Side-chain swaps in a nanobody designed against an ArsR family regulator

The target is an ArsR family transcriptional regulator from Planctomycetota.

Target sequence: MTGDSQAGFCARLLRVLADHTRLRVVRMLLDGERRAGEIGRRLGIEKTLLSHHLRVLREAGVVVGRRVGKSVVYSLAPAMRTTAQRAAIDLGCCRLQFDQDGTPAGTSAAKREGTAQ

Starting nanobody, numbered sequentially along the chain: QVQLQESGGGLVQAGGSLRLSCAVSGSGFRIKEMDWYRQAPGKQRELVASLLSTGFTKYADSVKGRFTITRDNAKNTVYLQMNSLKPEDTAVYYCHALVVSRSDPLDYPRYWGQGTQVTVSS

In silico complex, binder last:
């Protein structure tokens, strides 16, 4: 495997991910697979625009689809996953770590107060 | 429609090497990604290495620098070269393919081999 092939692939992935919508799609799929319709509803984008972004991600090897009836269920490609972190993708050259949404308030309060429930 | 057959597993001493092969057969397909997974007794199956059709490779942290995934297009075979083997590498190794569906470009069918046992003794 040549260094030029690896660097070129990584740069292409970074260009693909340097888009507000595509980054949001990837972030959502880190939490699990989603139907295309659900992705559109959650992101508040129209069907045609979503289809464009999903195609770009699919062609770059970031996401993959699985046909379930008349729907397509999208997930991150196996090569994009890392076993070490739930909210990260592995681009080979680097890992993109996304912030996790907040810890439940009860958990934080219990830790700080030491069970003053 | 795609069939995967692993071979090359066996018993090896710690520090040794093995080369696994995954012969790919079937008609009318294009491989998008080839992967090796492994599963040790009582554990979940884990991704070990990936090779994309572009030539790009990725490895699990536990095997980086020791394992290498390659493809011989003439033989339609994917290899996993495993060096510096450790007892922790003992597992059944599975070949996995993600292909491009000819009838539905939105669908990427997945295929698994039967697995080959690798046992690393100290």
């Amino acid at each position: 495997m040549t260094g030029d092939s690896q660097a070129g692939f990584c740069a292409r992935l970074l260009r693909v991910l340097a888009d507000h919508t595509r980054l949001r799609v990837v972030r959502m799929l880190l939490d699990g697979e989603r139907r295309a319709g659900e992705i559109g509803r959650r992101l508040g984008i129209e069907k045609t625009l979503l289809s464009h972004h999903l195609r770009v991600l699919r062609e770059a090897g970031v996401v993959v689809g699985r046909r379930v009836g008349k729907s397509v269920v999208y997930s991150l490609a196996p090569a994009m996953r890392t076993t070490a972190q739930r909210a990260a993708i592995d681009l080979g050259c680097c890992r993109l770590q996304f912030d996790q949404d907040g810890t439940p308030a009860g958990t934080s309060a219990a830790k700080r107060e030491g069970t003053a429930q | 429609q795609v069939q995967l057959q692993e071979s090359g597993g066996g018993l090896v001493q710690a520090g040794g090497s093995l080369r696994l092969s995954c012969a790919v057969s079937g008609s009318g397909f294009r491989i998008k990604e080839m992967d090796w997974y492994r599963q040790a007794p009582g554990k979940q199956r884990e991704l070990v290495a990936s090779l994309l059709s572009t030539g790009f490779t990725k490895y699990a942290d536990s095997v980086k620098g020791r394992f290498t995934i390659t493809r011989d297009n003439a033989k339609n075979t994917v290899y996993l070269q495993m060096n510096s083997l450790k007892p922790e590498d003992t597992a059944v190794y599975y070949c996995h393919a993600l292909v491009v569906s000819r009838s539905d470009p939105l669908d990427y069918p997945r295929y698994w081999g039967q697995g080959t046992q690798v046992t690393v003794s100290s």

All structures and outcomes here are computed predictions, and no binding has been measured.

The first design combines K58R in the binder's CDR2 with D107G in CDR3. K58 lies against target A79 and D90 and hydrogen-bonds to the A79 backbone, while D107 rests on target R67 and hydrogen-bonds to its backbone. Applied to the starting binder, the pair yields a far looser predicted binder and is dropped. No reliable pose emerges. Glycine removes the side chain that meets R67, but either swap could be responsible.

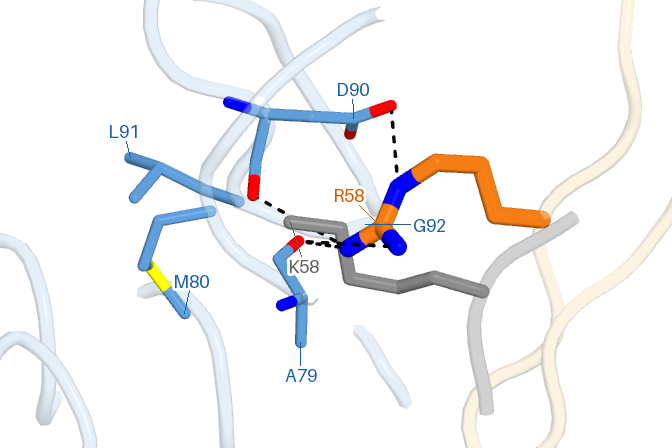
K58R near target A79, D90 and L91, with the old side chain in gray, the new one in orange and target residues in blue. These views use one predicted model apiece and draw its polar contacts as dashes; the text follows the consensus of the predictions, so the two can differ.

The second design pairs L51M, at a CDR2 residue with no lasting target contact, with D107W, which replaces the aspartate at target R67. The model output is severely impaired binding, and the parent sequence stands. The binder has no dependable placement. Tryptophan may be too bulky to take over the backbone hydrogen bond, although L51M could also contribute.

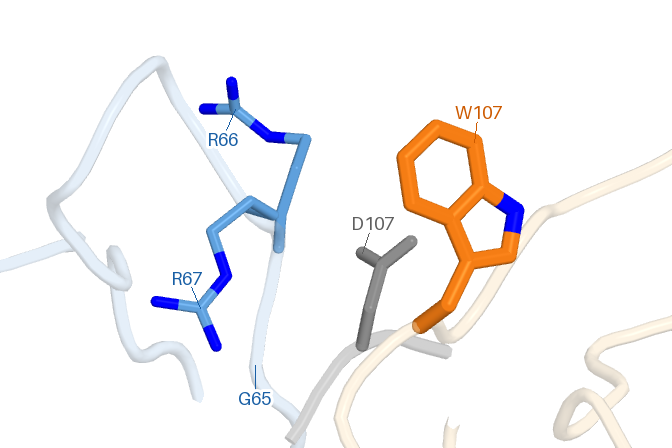
D107W, overlaid on the parent pose, beside target G65, R66 and R67.

The third design carries R110Y alone, at a CDR3 arginine that only grazes target V64 and S75. Predicted binding deteriorates sharply versus the parent sequence, and the swap is discarded. The complex is left without a credible pose. Such faint contacts do not explain the loss, but a rigid aromatic ring may fit poorly at this edge of the interface.

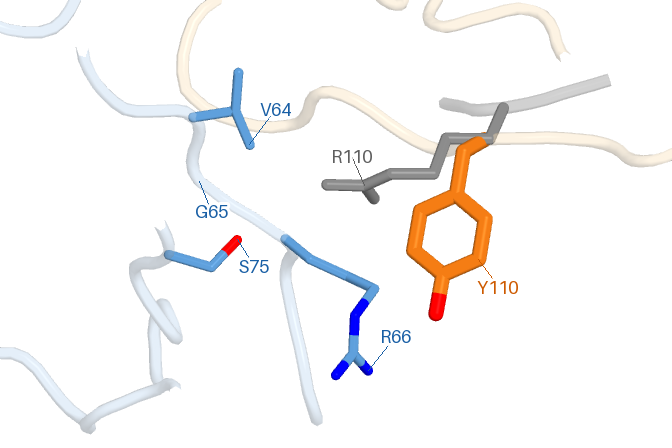
R110Y near target V64, G65 and S75.

The fourth design combines E33M and Y108Q. In CDR1, E33 sits against target P78 and A79 and hydrogen-bonds to the A79 backbone. In CDR3, Y108 leans on target R58 and pairs backbone to backbone with G65. Compared with the parent sequence, the swaps are predicted to reduce affinity, and neither is kept. Q108 retains the tyrosine's contacts, reaches V64 and adds a hydrogen bond to G65, but M33 loses the bond to A79. Binder K58 gains a salt bridge to target D90, while binder D61 loses one to target R95. The lost polar contacts may outweigh the gains.

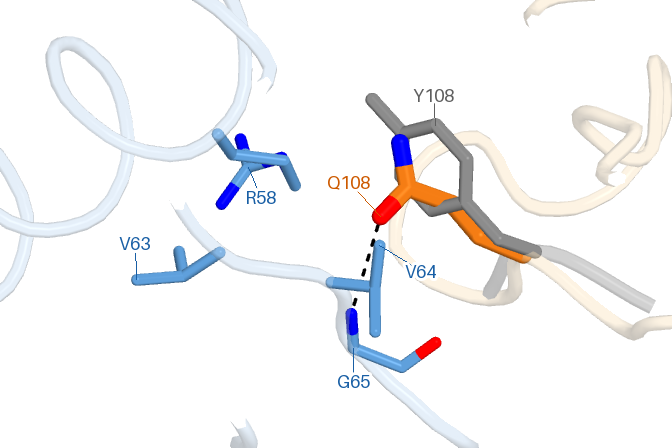
Y108Q beside target R58, V64 and G65.

The fifth design makes the single swap Y59L, at a CDR2 residue with no persistent target contact. The binder bearing it is expected to hold the target better than the parent sequence, and it becomes the new parent. L59 makes no stable contact either, so the effect is probably indirect, through a resettling of the loops. Binder K32 and G55 gain hydrogen bonds to the backbone of target E59 and to target Q6, respectively, while binder L52 leaves F9 and F56 leaves Q6.

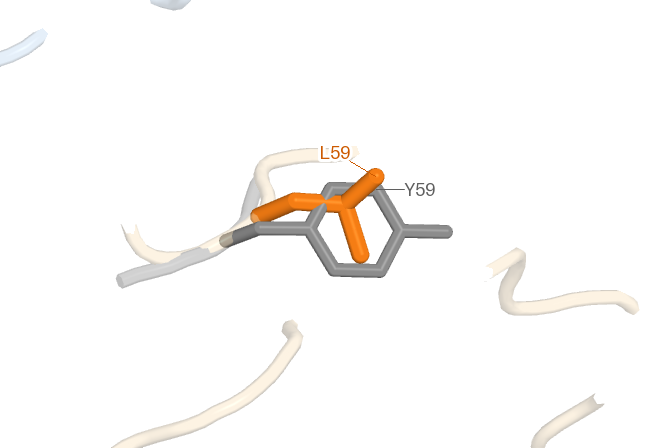
Y59L, with no target residue close enough to be drawn.

The sixth design joins L52I with D107W. Binder L52, in CDR2, now rests against target G61, and D107 still holds R67. These swaps yield a much looser predicted binder and are rejected. Again no trustworthy pose forms. Tryptophan at 107 is shared with the second design, which makes it the likelier cause and leaves the effect of I52 unknown.

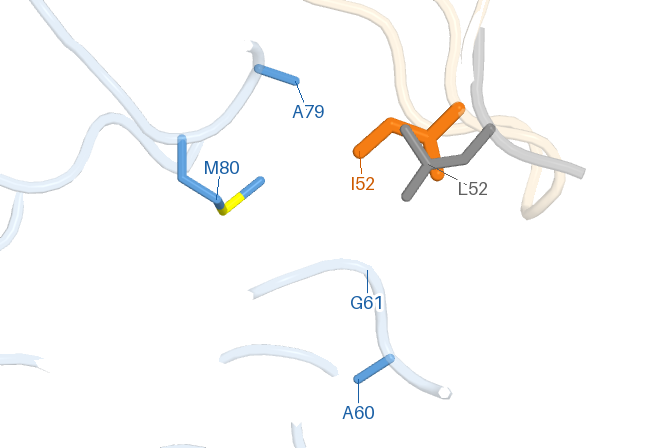
L52I near target A60, G61 and A79.

The seventh design combines F56L and K58R in CDR2. F56 nestles among target F9, L13, M80, L91 and G92. K58 contacts target A79 and D90 and bonds to the backbones of A79 and R81. The model output is strongly impaired binding, so the parent sequence is retained. The binder shifts, and L56 keeps only F9. The new arginine reaches F9, A79, T82 and G92 and bonds to the L91 backbone, while the recently gained bonds from binder K32 and G55 disappear. Leucine probably underfills the hydrophobic patch, though the arginine may also displace the loop.

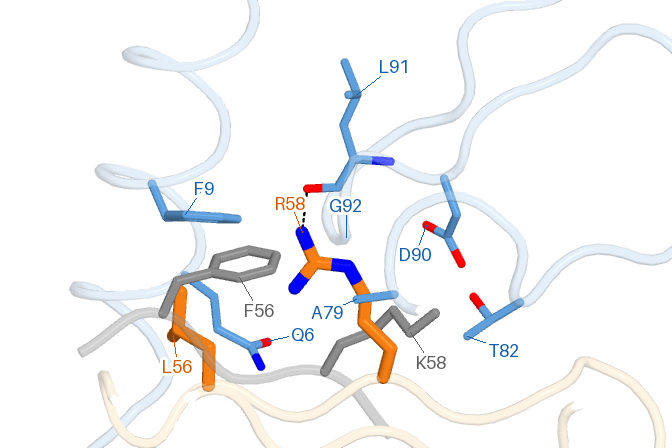
K58R and F56L among target F9, A79, T82, D90 and L91.

The eighth design pairs D35Y, at a CDR1 residue that just brushes target P78, with D107N, at the R67 contact. Computed binding falls far below that of the parent sequence, and both swaps are dropped. N107 preserves the aspartate's contacts and Y35 lies against P78 and A79, but binder E33 loses P78 and K32 loses its bonds to the backbones of target R58 and E59. Crowding by tyrosine and the loss of negative charge near R67 are both plausible causes.

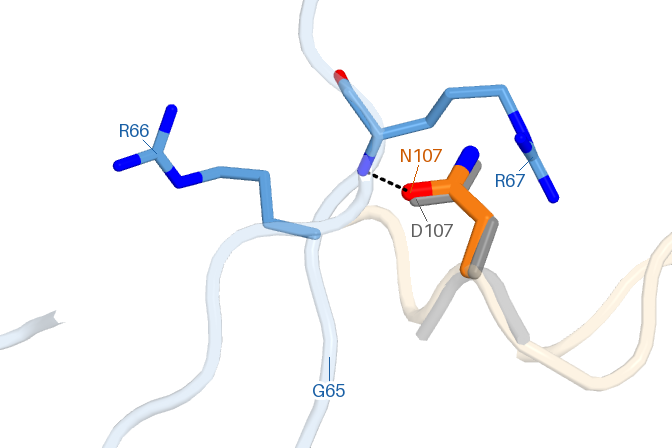
D107N beside target G65, R66 and R67.

The ninth design carries only D107Q, replacing the aspartate that bonds to the target R67 backbone. Compared with the parent sequence, it is predicted to reduce affinity greatly and is not kept. No reliable pose remains. With no second swap involved, this result implicates position 107 directly. A short, acidic side chain seems to suit both the backbone bond and the nearby positive charge, whereas glutamine is longer and neutral.

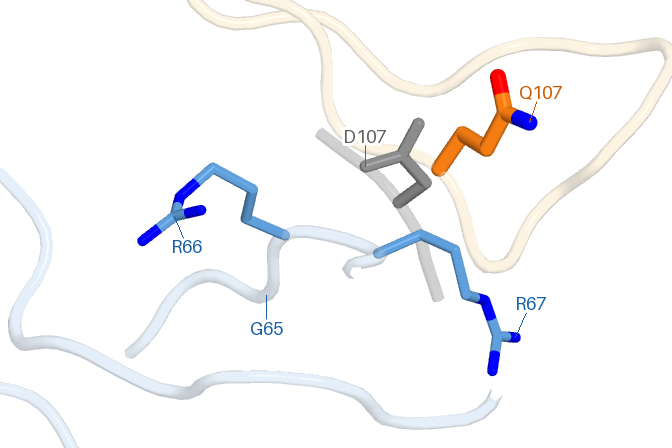
D107Q, overlaid on the parent pose, beside target G65, R66 and R67.

The tenth design makes two CDR3 swaps, V100T and L106V. V100 has no regular target contact, and L106 lies across target R58 and V72. The resulting binder is predicted to grip the target better than the parent sequence and replaces it. T100 stays clear of the target, and V106 retains R58 but gives up V72. Binder K58 gains a bond to the P78 backbone, while K32 loses its bonds to target R58 and E59. These contacts do not clearly explain the gain, and neither swap can be credited alone.

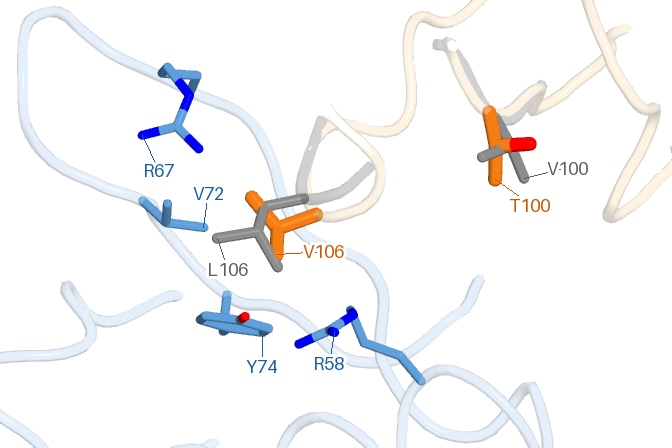
L106V and V100T, with target R58, R67, V72 and Y74.

The eleventh design combines K58N and R110S. Binder K58 contacts target A79 and D90 and bonds to the backbones of P78, A79 and R81, while R110 skims V64, S75 and P78. Together the swaps yield a tighter predicted binder, which becomes the parent sequence. N58 hydrogen-bonds to the A79 and D90 backbones and to T82, and S110 has no lasting contact. In the binder's framework, L47 meets T82 and K64 forms a salt bridge with D90, although D61 also approaches that like charge. The compact amide may let this face sit closer to the target, but S110 could share the credit.

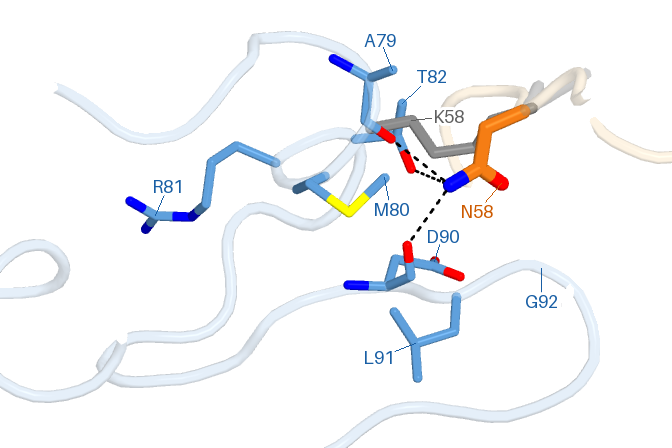
K58N among target A79, R81, T82 and D90.

The twelfth design makes the reversions N58K and V106L. Binder N58 bonds to target A79, T82 and D90, and V106 touches target R58. The model output is greatly impaired binding, and the parent sequence stays. Lysine and leucine recover their earlier contacts, but the asparagine's bonds to T82 and D90 vanish, along with the framework contacts from L47 to T82 and K64 to D90. This supports a role for N58, without separating it from V106.

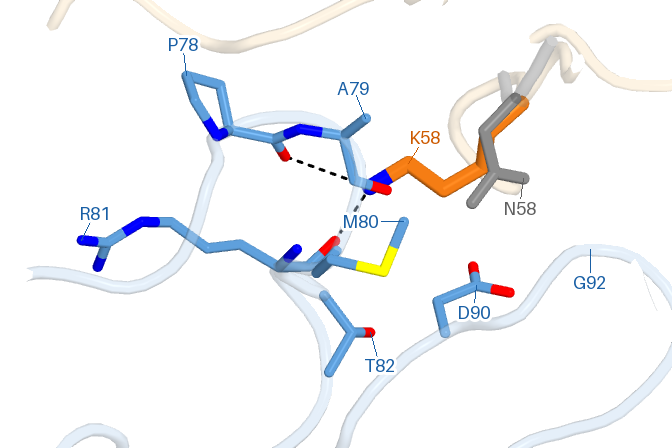
N58K among target P78, A79, R81, T82 and D90.

The thirteenth design pairs D35S with Y108R. Binder D35 is at the fringe of target P78, while Y108 covers target R58 and V64 and pairs with the G65 backbone. Predicted binding deteriorates steeply versus the parent sequence, and the pair is discarded. The model finds no convincing pose. An arginine next to target R58 would bring positive charges together, a plausible cause, although D35S is not tested alone.

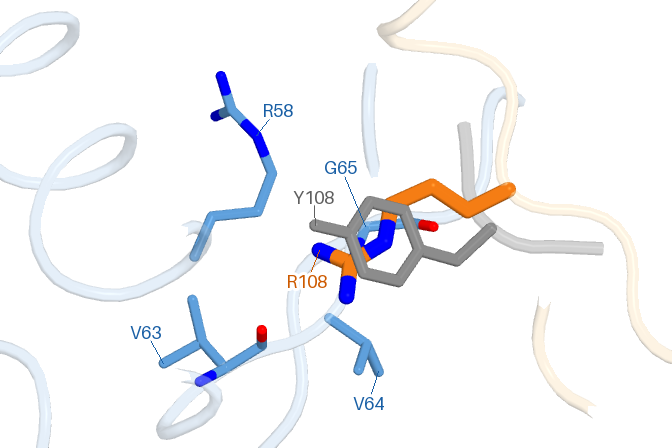
Y108R, overlaid on the parent pose, beside target R58, V64 and G65.

The fourteenth design combines L52V and L59F in CDR2. Binder L52 contacts target G61 and A79, and L59 only brushes T82. The swaps are predicted to preserve affinity at about the level of the parent sequence, which remains in place. V52 nearly loses touch with both partners, while the F59 backbone bonds to T82 and binder D35 settles against P78. Small losses and gains may cancel.

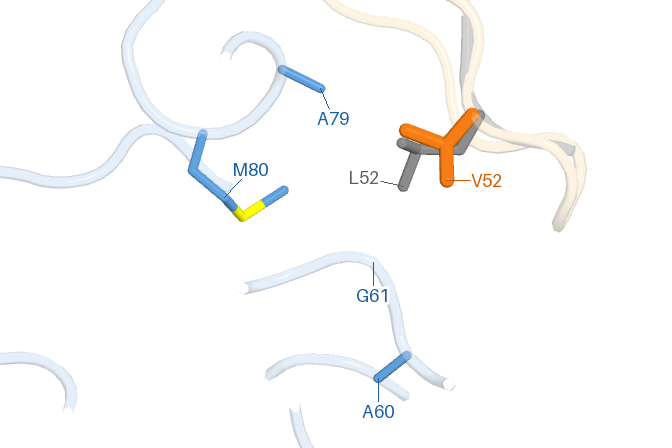
L52V near target G61 and A79.

The fifteenth design carries D35N, at the edge of target P78, and V106I, at the contact with target R58. This binder is expected to hold the target about as well as the parent sequence and is not carried forward. N35 remains peripheral, and I106 adds V72 without evident benefit. Both conservative changes appear tolerated, which suggests that touching V72 is optional and that position 58 matters more in the twelfth design.

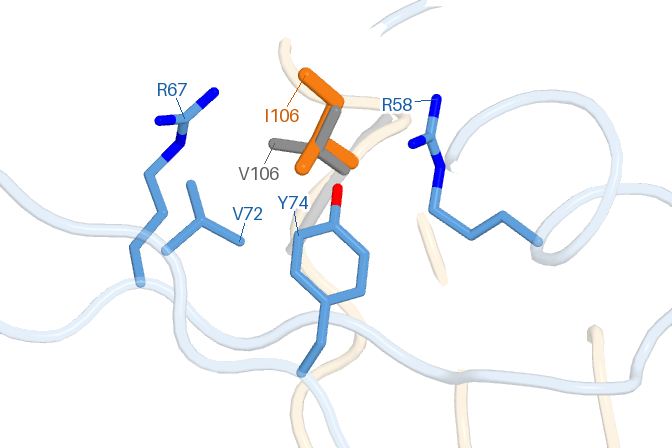
V106I beside target R58 and V72.

The sixteenth design joins N58R and L59I. Binder N58 bonds to target A79, T82 and D90, and L59 lightly touches T82. The pair yields a looser predicted binder and is dropped. The arginine bonds to the A79 and R81 backbones and forms a salt bridge with D90, but neither new residue holds T82. Binder L47 loses P78 and T82, and L52 loses A79. As with lysine, a long side chain may keep this face from seating closely, though I59 may contribute.

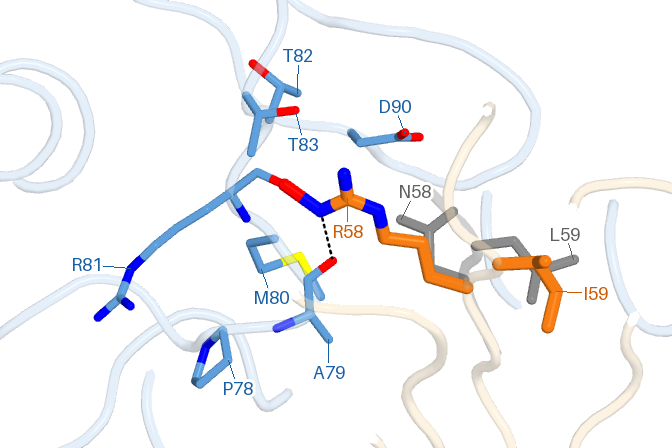
N58R and L59I near target A79, R81, T82 and D90.

The best design is the eleventh, carrying K58N, Y59L, V100T, L106V and R110S. Its predicted binding is far better than that of the starting nanobody, and its interface is modelled with confidence.

Final sequence: QVQLQESGGGLVQAGGSLRLSCAVSGSGFRIKEMDWYRQAPGKQRELVASLLSTGFTNLADSVKGRFTITRDNAKNTVYLQMNSLKPEDTAVYYCHALVTSRSDPVDYPSYWGQGTQVTVSS

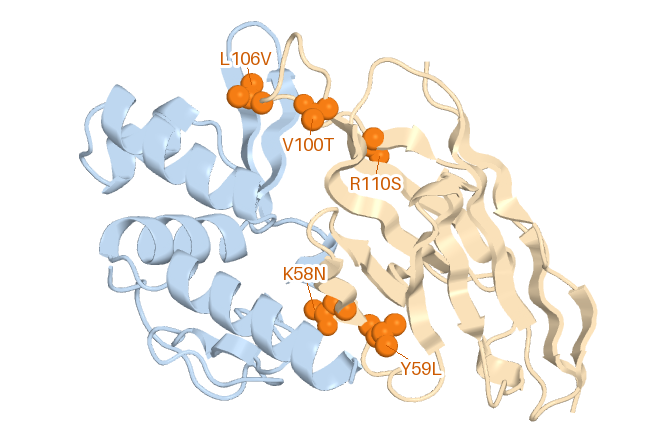
The final complex, with the target in pale blue, the binder in pale orange and the side chains that differ from the start as orange spheres.

The predictions favor a binder that holds the target's strand from V64 to R67 with CDR3. Aspartate at binder 107 has the clearest support, since every design replacing it fares far worse. Binder D104 adds a salt bridge to R67, and Y108 covers target R58 and V64 while pairing with G65. Valine or isoleucine suits position 106.

Elsewhere, the predictions favor an aromatic F56 in the patch formed by target F9, L13, M80 and L91, with binder G55 and T57 bonding to Q6. They also favor polar groups that meet the exposed target backbone: E33 at A79, and a short asparagine at binder 58 linking A79, T82 and D90. Leucine is preferred to tyrosine at binder 59, apparently for indirect reasons. The changes to avoid are replacement of D107 and tyrosine at 110 and, on the less certain evidence of paired swaps, long basic residues at binder 58, leucine at 56, tyrosine at 35 and arginine at 108.